The starting design was a 117-residue nanobody (VHH) that used all three of its CDR loops to contact the target, a bacterial Phage-Barnase-EndoU-ColicinE5/D-RelE like nuclease 3 domain-containing protein, possibly represented here by a single domain. Every complex described was a computed model, and every binding outcome a prediction rather than a measurement.

Target sequence: MAGYYDEILGIVEYPNHVIKGYEGALIALGKAEKERFIAVVYKEINGDDGFIITAYFTSKVKLEREVILWQRQE

Starting nanobody sequence: QVQLQESGGGLVQPGGSLRLSCAASGFTISTYNLRWYRQAPGEEREFVAFIKRLFGSTNYADSVKGRFTISRDNGKNTLYLQMNSLKPEDTAVYFCVASTFTSGSSWGQGTQVTVSS

Predicted structure:
């Protein structure tokens, strides 16, 4: 994911979807080419604190199987 | 550039109400954590109310629970603080703050609320 830092930050800031991860983590999904997502796993801690755990491209997210916590309006 | 402009402060009698507004520009208000803080002369800034980015869940300082309500209007890109049952101890400059861990925080200039006995 080198060279994708700005894209990853943009996805966390304004994702297409946010789904529930494990252990209090959130997964921000940003649409990528060819029906893939960039998935960004992160945590937010009170106020301004938070961190990105990992990010990866995936075509294997099935939104109907996920707990969708937030999604962008059309 | 993130900008915040508070308004709606003023002089009010104890037991009265005010609604503070915080107009945001340079960002979409729902994508930032939003807070109200207040500061009385000679005091440290005090947390008042919080609304969570995206999800919209809220928290309040114990001293204002049941009297103050934080809300946002995404269509107007504006944060609000409805203040009811005001007391002299609520007298302070009120600041809105927008933050996210990826962009840091931005503060408004403040609006004075004075509750006179």
């Amino acid at each position: 994911m080198a060279g994708y830092y700005d894209e990853i930050l943009g996805i966390v800031e304004y994702p297409n979807h946010v789904i529930k991860g494990y252990e209090g983590a959130l997964i921000a999904l940003g649409k990528a080419e060819k029906e893939r997502f960039i998935a960004v796993v992160y945590k937010e801690i009170n106020g301004d604190d938070g961190f990105i755990i990992t990010a990866y491209f995936t075509s294997k997210v099935k939104l109907e199987r996920e707990v969708i916590l937030w999604q962008r309006q059309e | 550039q993130v900008q915040l402009q508070e308004s709606g402060g003023g002089l009010v009698q104890p037991g009265g109400s005010l609604r503070l507004s915080c107009a945001a520009s340079g960002f979409t208000i729902s994508t930032y954590n939003l807070r109200w803080y207040r500061q009385a002369p000679g005091e440290e800034r005090e947390f008042v109310a919080f609304i969570k980015r995206l999800f919209g869940s809220t928290n309040y300082a114990d001293s204002v629970k049941g009297r103050f309500t934080i809300s946002r209007d995404n269509g107007k890109n504006t944060l609000y603080l409805q203040m009811n049952s005001l007391k002299p101890e609520d007298t302070a400059v009120y600041f809105c703050v927008a933050s996210t861990f990826t962009s840091g925080s931005s503060w408004g200039q403040g609006t004075q609320v004075t509750v006179s006995s």

Residues are numbered sequentially along each chain, not by an antibody convention. In CDR1, T31 rested on target Y14, N33 hydrogen-bonded to the backbone of target G47, and R35 formed a salt bridge with target D48. In CDR2, K52 and R53 paired with target E44, while L54 and F55 covered a hydrophobic patch made of the target's P15, V18, L26, L69 and W70. From CDR3, S99 hydrogen-bonded to target D48, F101 lay among target residues including V12, Y42 and F51, and T102 met target L9 and E13.

The first round tested L54→F in CDR2, which was predicted to weaken binding. Leucine had packed against target P15 and W70. Phenylalanine kept both and reached target V18, while binder T31 gained contacts with the target's E13 backbone and W70. However, binder F55 lost target V18 and L26, and binder R53 lost its hydrogen bond to the E13 backbone. The rigid ring may have made room for itself at its neighbors' expense, and the starting design remained the running best.

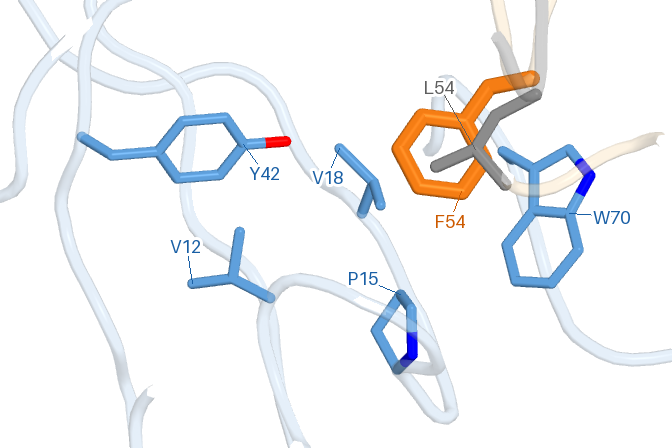
L54→F is shown near target P15, V18 and W70, with the old side chain in gray, the new one in orange and target residues in blue. Here and below, any dashes link polar atoms that lie close in one sampled model; a bond that most other predictions lack is treated as absent in the text.

In round 2, R53→H was predicted to impair binding severely. Arginine had hydrogen-bonded to the backbone of target V12 and E13 while forming a salt bridge with target E44. The variant could not be placed on the target reliably. Histidine is shorter and mostly uncharged at neutral pH, so it probably could not serve both the backbone and the carboxylate.

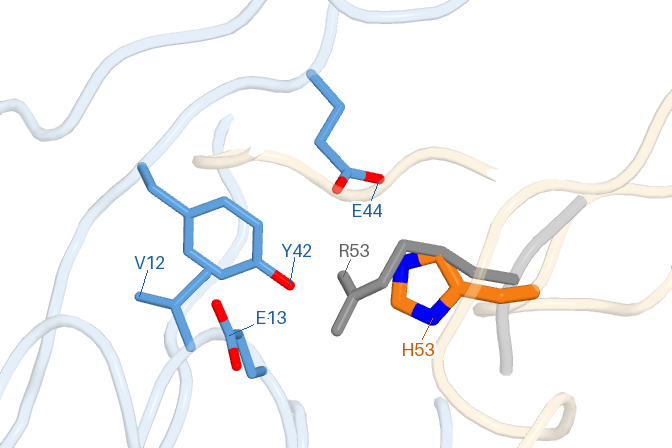
R53→H, laid onto the earlier design's pose, is shown with target V12, E13, Y42 and E44.

Round 3 introduced L54→K, and the variant was predicted to bind far worse. No dependable binding mode emerged. Lysine put a charge where leucine had touched the nonpolar rings of target P15 and W70, and the cost of shedding water from that charge is a plausible explanation.

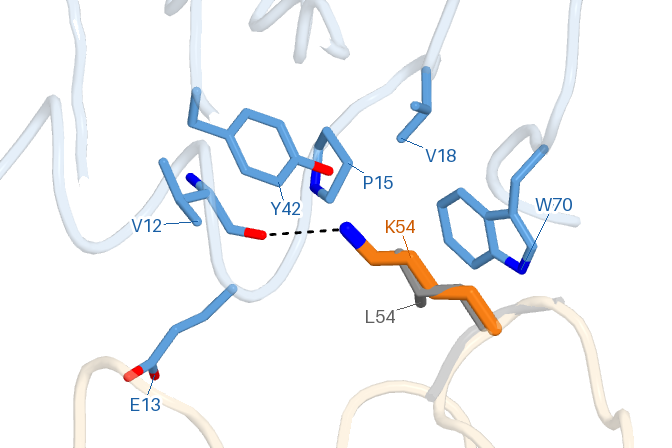
L54→K is shown with target P15, V18 and W70.

The pair R53→K/T100→I, in round 4, was predicted to be strongly deleterious, and the model settled on no clear complex. Lysine preserved the charge at position 53 but lacked arginine's broad guanidinium group, which can donate hydrogen bonds in several directions. T100, in CDR3, had only grazed target D48. Disruption at 53 seemed the likelier cause, although the substitutions were not separated.

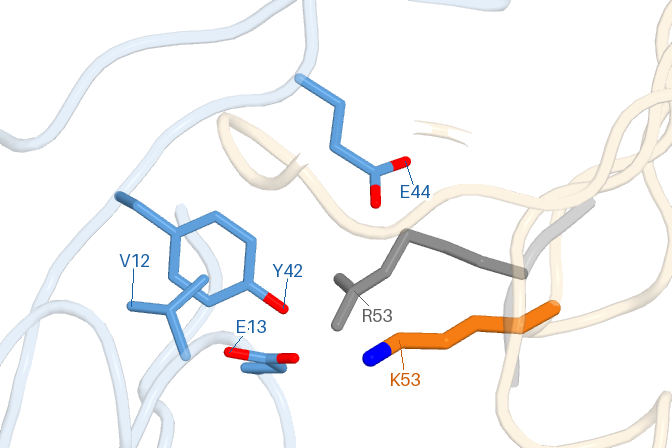
R53→K is shown with target V12, E13, Y42 and E44.

Round 5 combined L54→M/S103→D and was predicted to weaken binding greatly. The variant's position on the target was uncertain. Methionine kept a hydrophobic side chain at the position facing target P15 and W70, whereas aspartate added a negative charge at a CDR3 position that had made no consistent contact. This round alone could not apportion the loss.

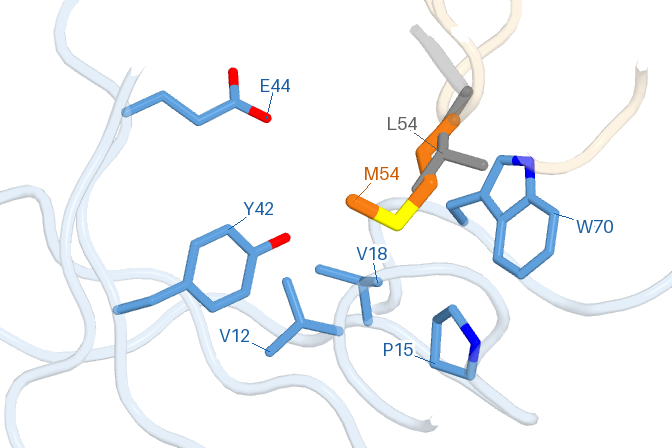
L54→M is shown with target P15, V18 and W70.

T100→S, tested alone in round 6, was predicted to be essentially neutral. Serine brushed target D48 just as threonine had, suggesting that the missing methyl group contributed little. The starting design stayed in place.

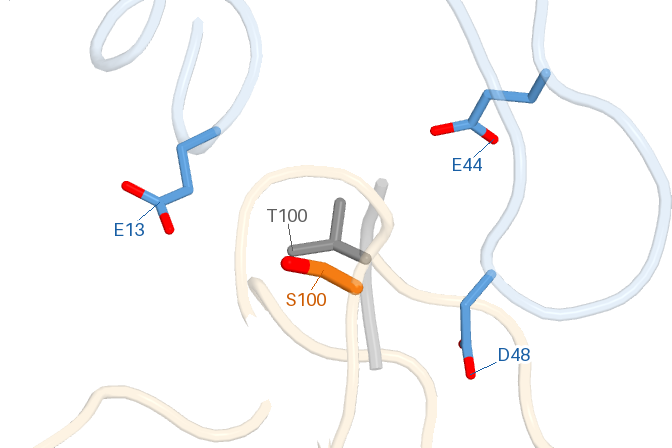
T100→S is shown with target E13, E44 and D48.

For S99→D, in round 7, the prediction was much weaker binding. Serine had hydrogen-bonded to target D48, and the variant found no convincing orientation. Replacing a hydroxyl with a carboxylate probably turned that pairing into repulsion between like charges.

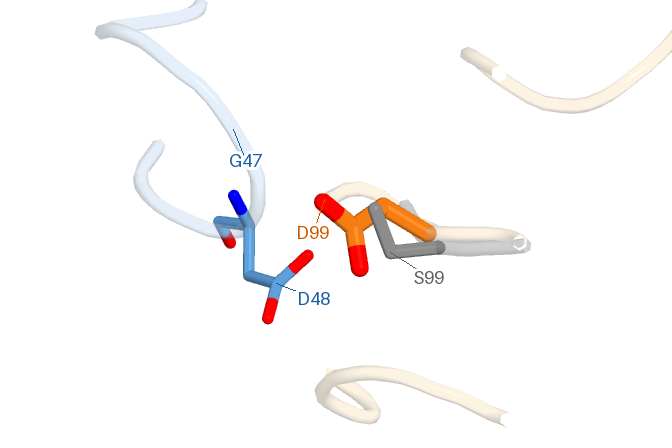
S99→D, laid onto the earlier design's pose, is shown with target G47 and D48.

Round 8 made L54→M by itself, which was predicted to improve binding. Methionine retained target P15 and W70 and added V18. Binder T28 gained contact with target Y14, and binder T31 with the target's E13 backbone and W70, while binder F55 gave up V18 and W70. Unlike phenylalanine, methionine left the R53 hydrogen bond to target E13 and the F55 contact with target L26 intact, perhaps because its flexible chain fitted more easily. The result also implicated S103→D in the round 5 loss, possibly through repulsion from this acidic face of the target. The M54 variant became the running best.

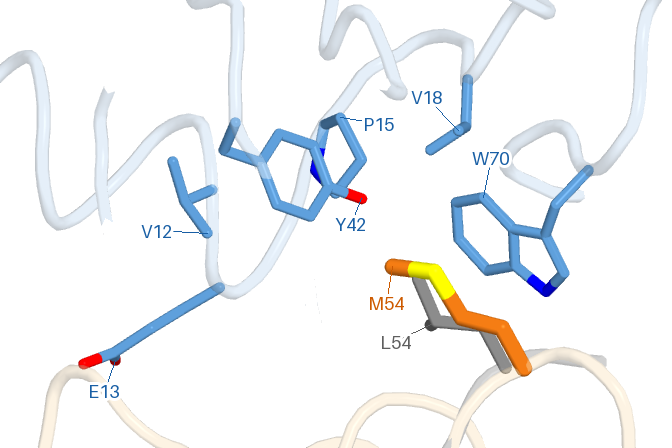
L54→M is shown with target P15, V18 and W70.

Built on that design, R35→K/F101→W in round 9 was predicted to bind much worse, and no reliable complex was obtained. R35 had paired with target D48, an interaction that lysine could in principle maintain. F101 had been surrounded by target V12, Y42, E44, D49, G50 and F51, where a larger indole might not fit. Either substitution could have been responsible.

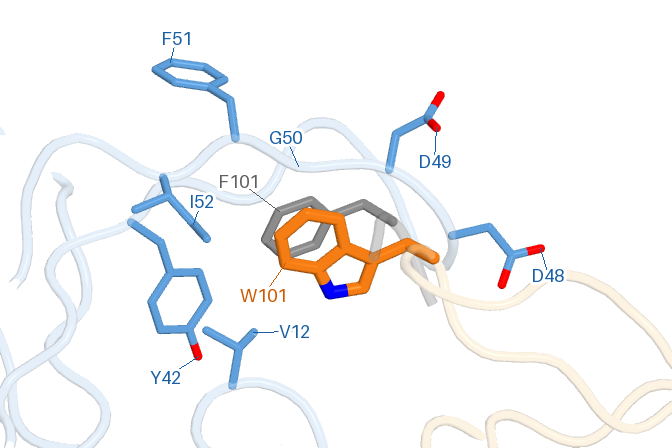
F101→W is shown with target V12, Y42, G50, F51 and I52.

Round 10 brought S99→W/T100→S, a combination predicted to strengthen binding. Where serine had offered a hydrogen bond to target D48, tryptophan spread across target E44, D48, D49 and G50 and bonded to the D48 backbone. S100 only skimmed target E13. Binder N33 gained a hydrogen bond to target E44 and packing on G47, and binder R35 reached the backbone of target N46, although the T28 and T31 contacts gained in round 8 disappeared. Because T100→S had been predicted neutral in the starting design, tryptophan was the probable source of the gain, its flat ring covering the loop without adding charge. Both substitutions were carried forward.

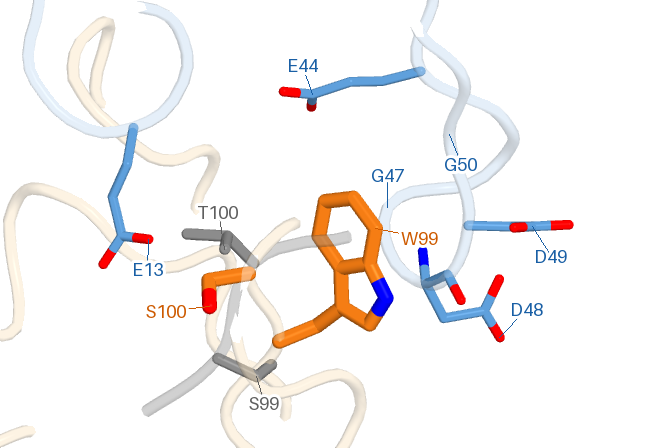
S99→W/T100→S is shown with target E13, E44, D48, D49 and G50.

In round 11, T31→V/S100→R was predicted to impair binding sharply, leaving no well-defined complex. Valine removed the hydroxyl from a residue resting on target Y14, and arginine placed a long, charged chain where serine had scarcely met target E13. Lost polarity or crowding could have mattered, but the earlier contacts did not explain so large an effect.

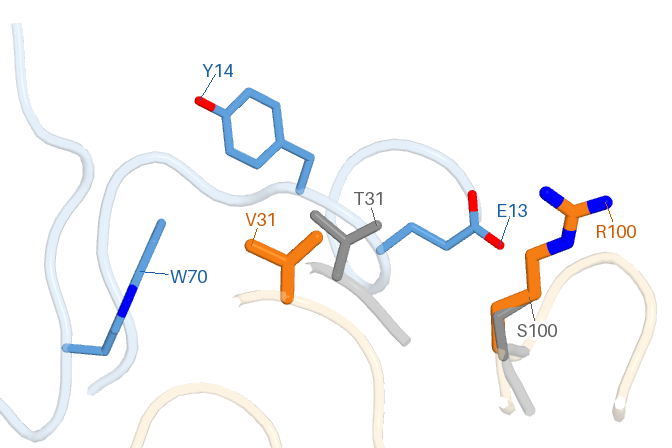
T31→V/S100→R is shown with target E13, Y14 and W70.

W99→K/S105→K followed in round 12 and was predicted to be highly deleterious. The variant could not be positioned with confidence. Lysines might seem suited to the acidic surroundings, since W99 lay on target E44, D48 and D49 and S105 lightly touched D48. Any attraction apparently failed to replace the ring's broad packing, though K105 may have done harm of its own.

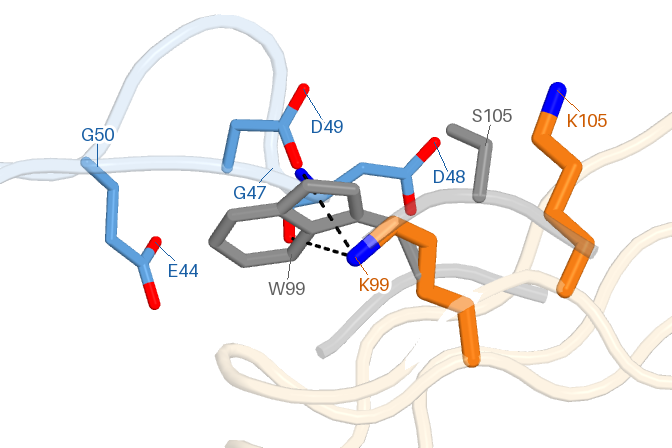
W99→K/S105→K is shown with target E44, D48, D49 and G50.

Round 13 tested F101→V/T102→S, with far weaker binding predicted and no trustworthy pose. Valine probably could not fill the space that phenylalanine had occupied among target V12, Y42, E44, G50 and F51. Serine kept a hydroxyl that might bond to target E13, but lacked the methyl group of a threonine that had also packed on target L9. The two losses of bulk could not be weighed separately.

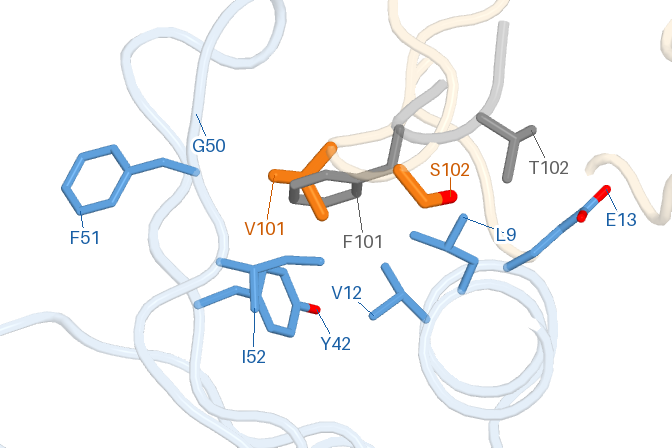
F101→V/T102→S is shown with target L9, V12, E13, Y42 and F51.

The T31→D/S100→Q variant of round 14 was predicted to bind far worse, and its placement was unresolved. Aspartate brought a negative charge to the contact with target Y14, near the acidic E13, while glutamine enlarged a residue that had made only glancing contact with E13. As in round 11, both positions changed together, so neither could be singled out.

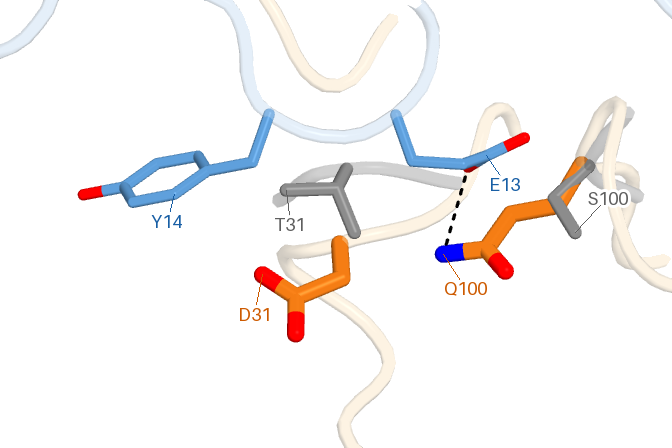
T31→D/S100→Q is shown with target E13 and Y14.

In round 15, R35→K/M54→L was predicted to be beneficial. Lysine kept arginine's salt bridge with target D48, its hydrogen bond to the N46 backbone and its packing on G47, losing only the packing on D48. The restored leucine gave up target V18 but kept P15 and W70, including a backbone hydrogen bond to W70. These small differences did not account for the gain. Still, lysine was evidently tolerated at 35 in this setting, making F101→W the likelier culprit in round 9. This variant became the running best.

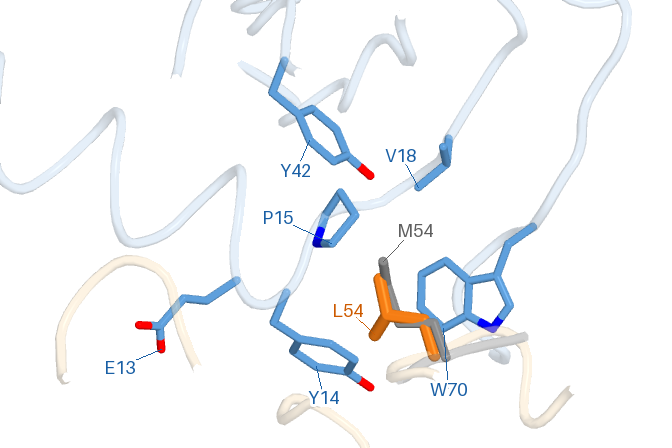
M54→L is shown with target P15, V18 and W70.

Round 16 paired R53→K/L54→V and was predicted to weaken binding drastically. No credible pose was found. R53 had by then been linking the target's V12 and E13 backbone, Y42 and E44, a network that lysine was unlikely to reproduce. The shorter valine may also have fallen short of target P15 and W70. The substitutions were not retained.

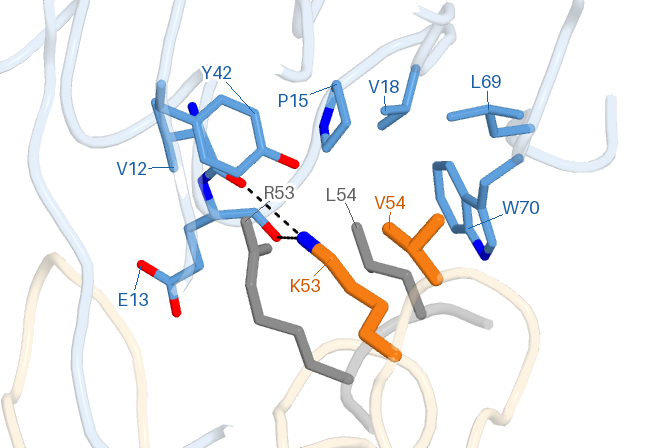
R53→K/L54→V is shown with target V12, E13, P15, Y42, E44 and W70.

The best design overall was therefore that of round 15, carrying R35→K/S99→W/T100→S, with position 54 back at leucine. It had a confidently modeled interface and was predicted to bind far better than the starting design.

Final nanobody sequence: QVQLQESGGGLVQPGGSLRLSCAASGFTISTYNLKWYRQAPGEEREFVAFIKRLFGSTNYADSVKGRFTISRDNGKNTLYLQMNSLKPEDTAVYFCVAWSFTSGSSWGQGTQVTVSS

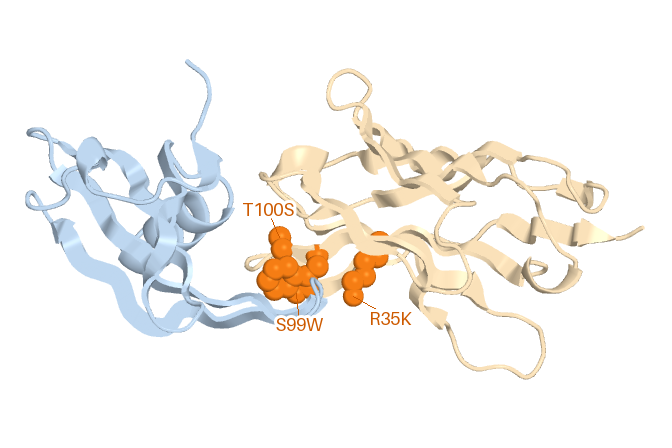
The whole final complex is shown with the target in pale blue, the binder in pale orange and the side chains that differ from the start as orange spheres.

Taken together, the predictions favored a binder that met the target's acidic residues with well-placed partners and covered the neighboring surfaces with fitted hydrophobic groups. On the polar side, they favored arginine at binder position 53, spanning target E44 and the V12 and E13 backbone, supported by K52 and N33, with lysine or arginine at 35 for target D48. For packing, they favored tryptophan at 99 over the target's D48 to G50 loop, phenylalanine at 101 against target V12, Y42 and F51, and leucine or methionine at 54 beside F55 on the patch around target W70. Small hydroxyl-bearing residues suited binder positions 31, 100 and 102, although the evidence came mostly from paired substitutions. The predictions argued against replacing R53, placing a charge or a rigid ring at 54, resizing F101, adding acidic residues at 99 or 103, and trading the ring at 99 for positive charge.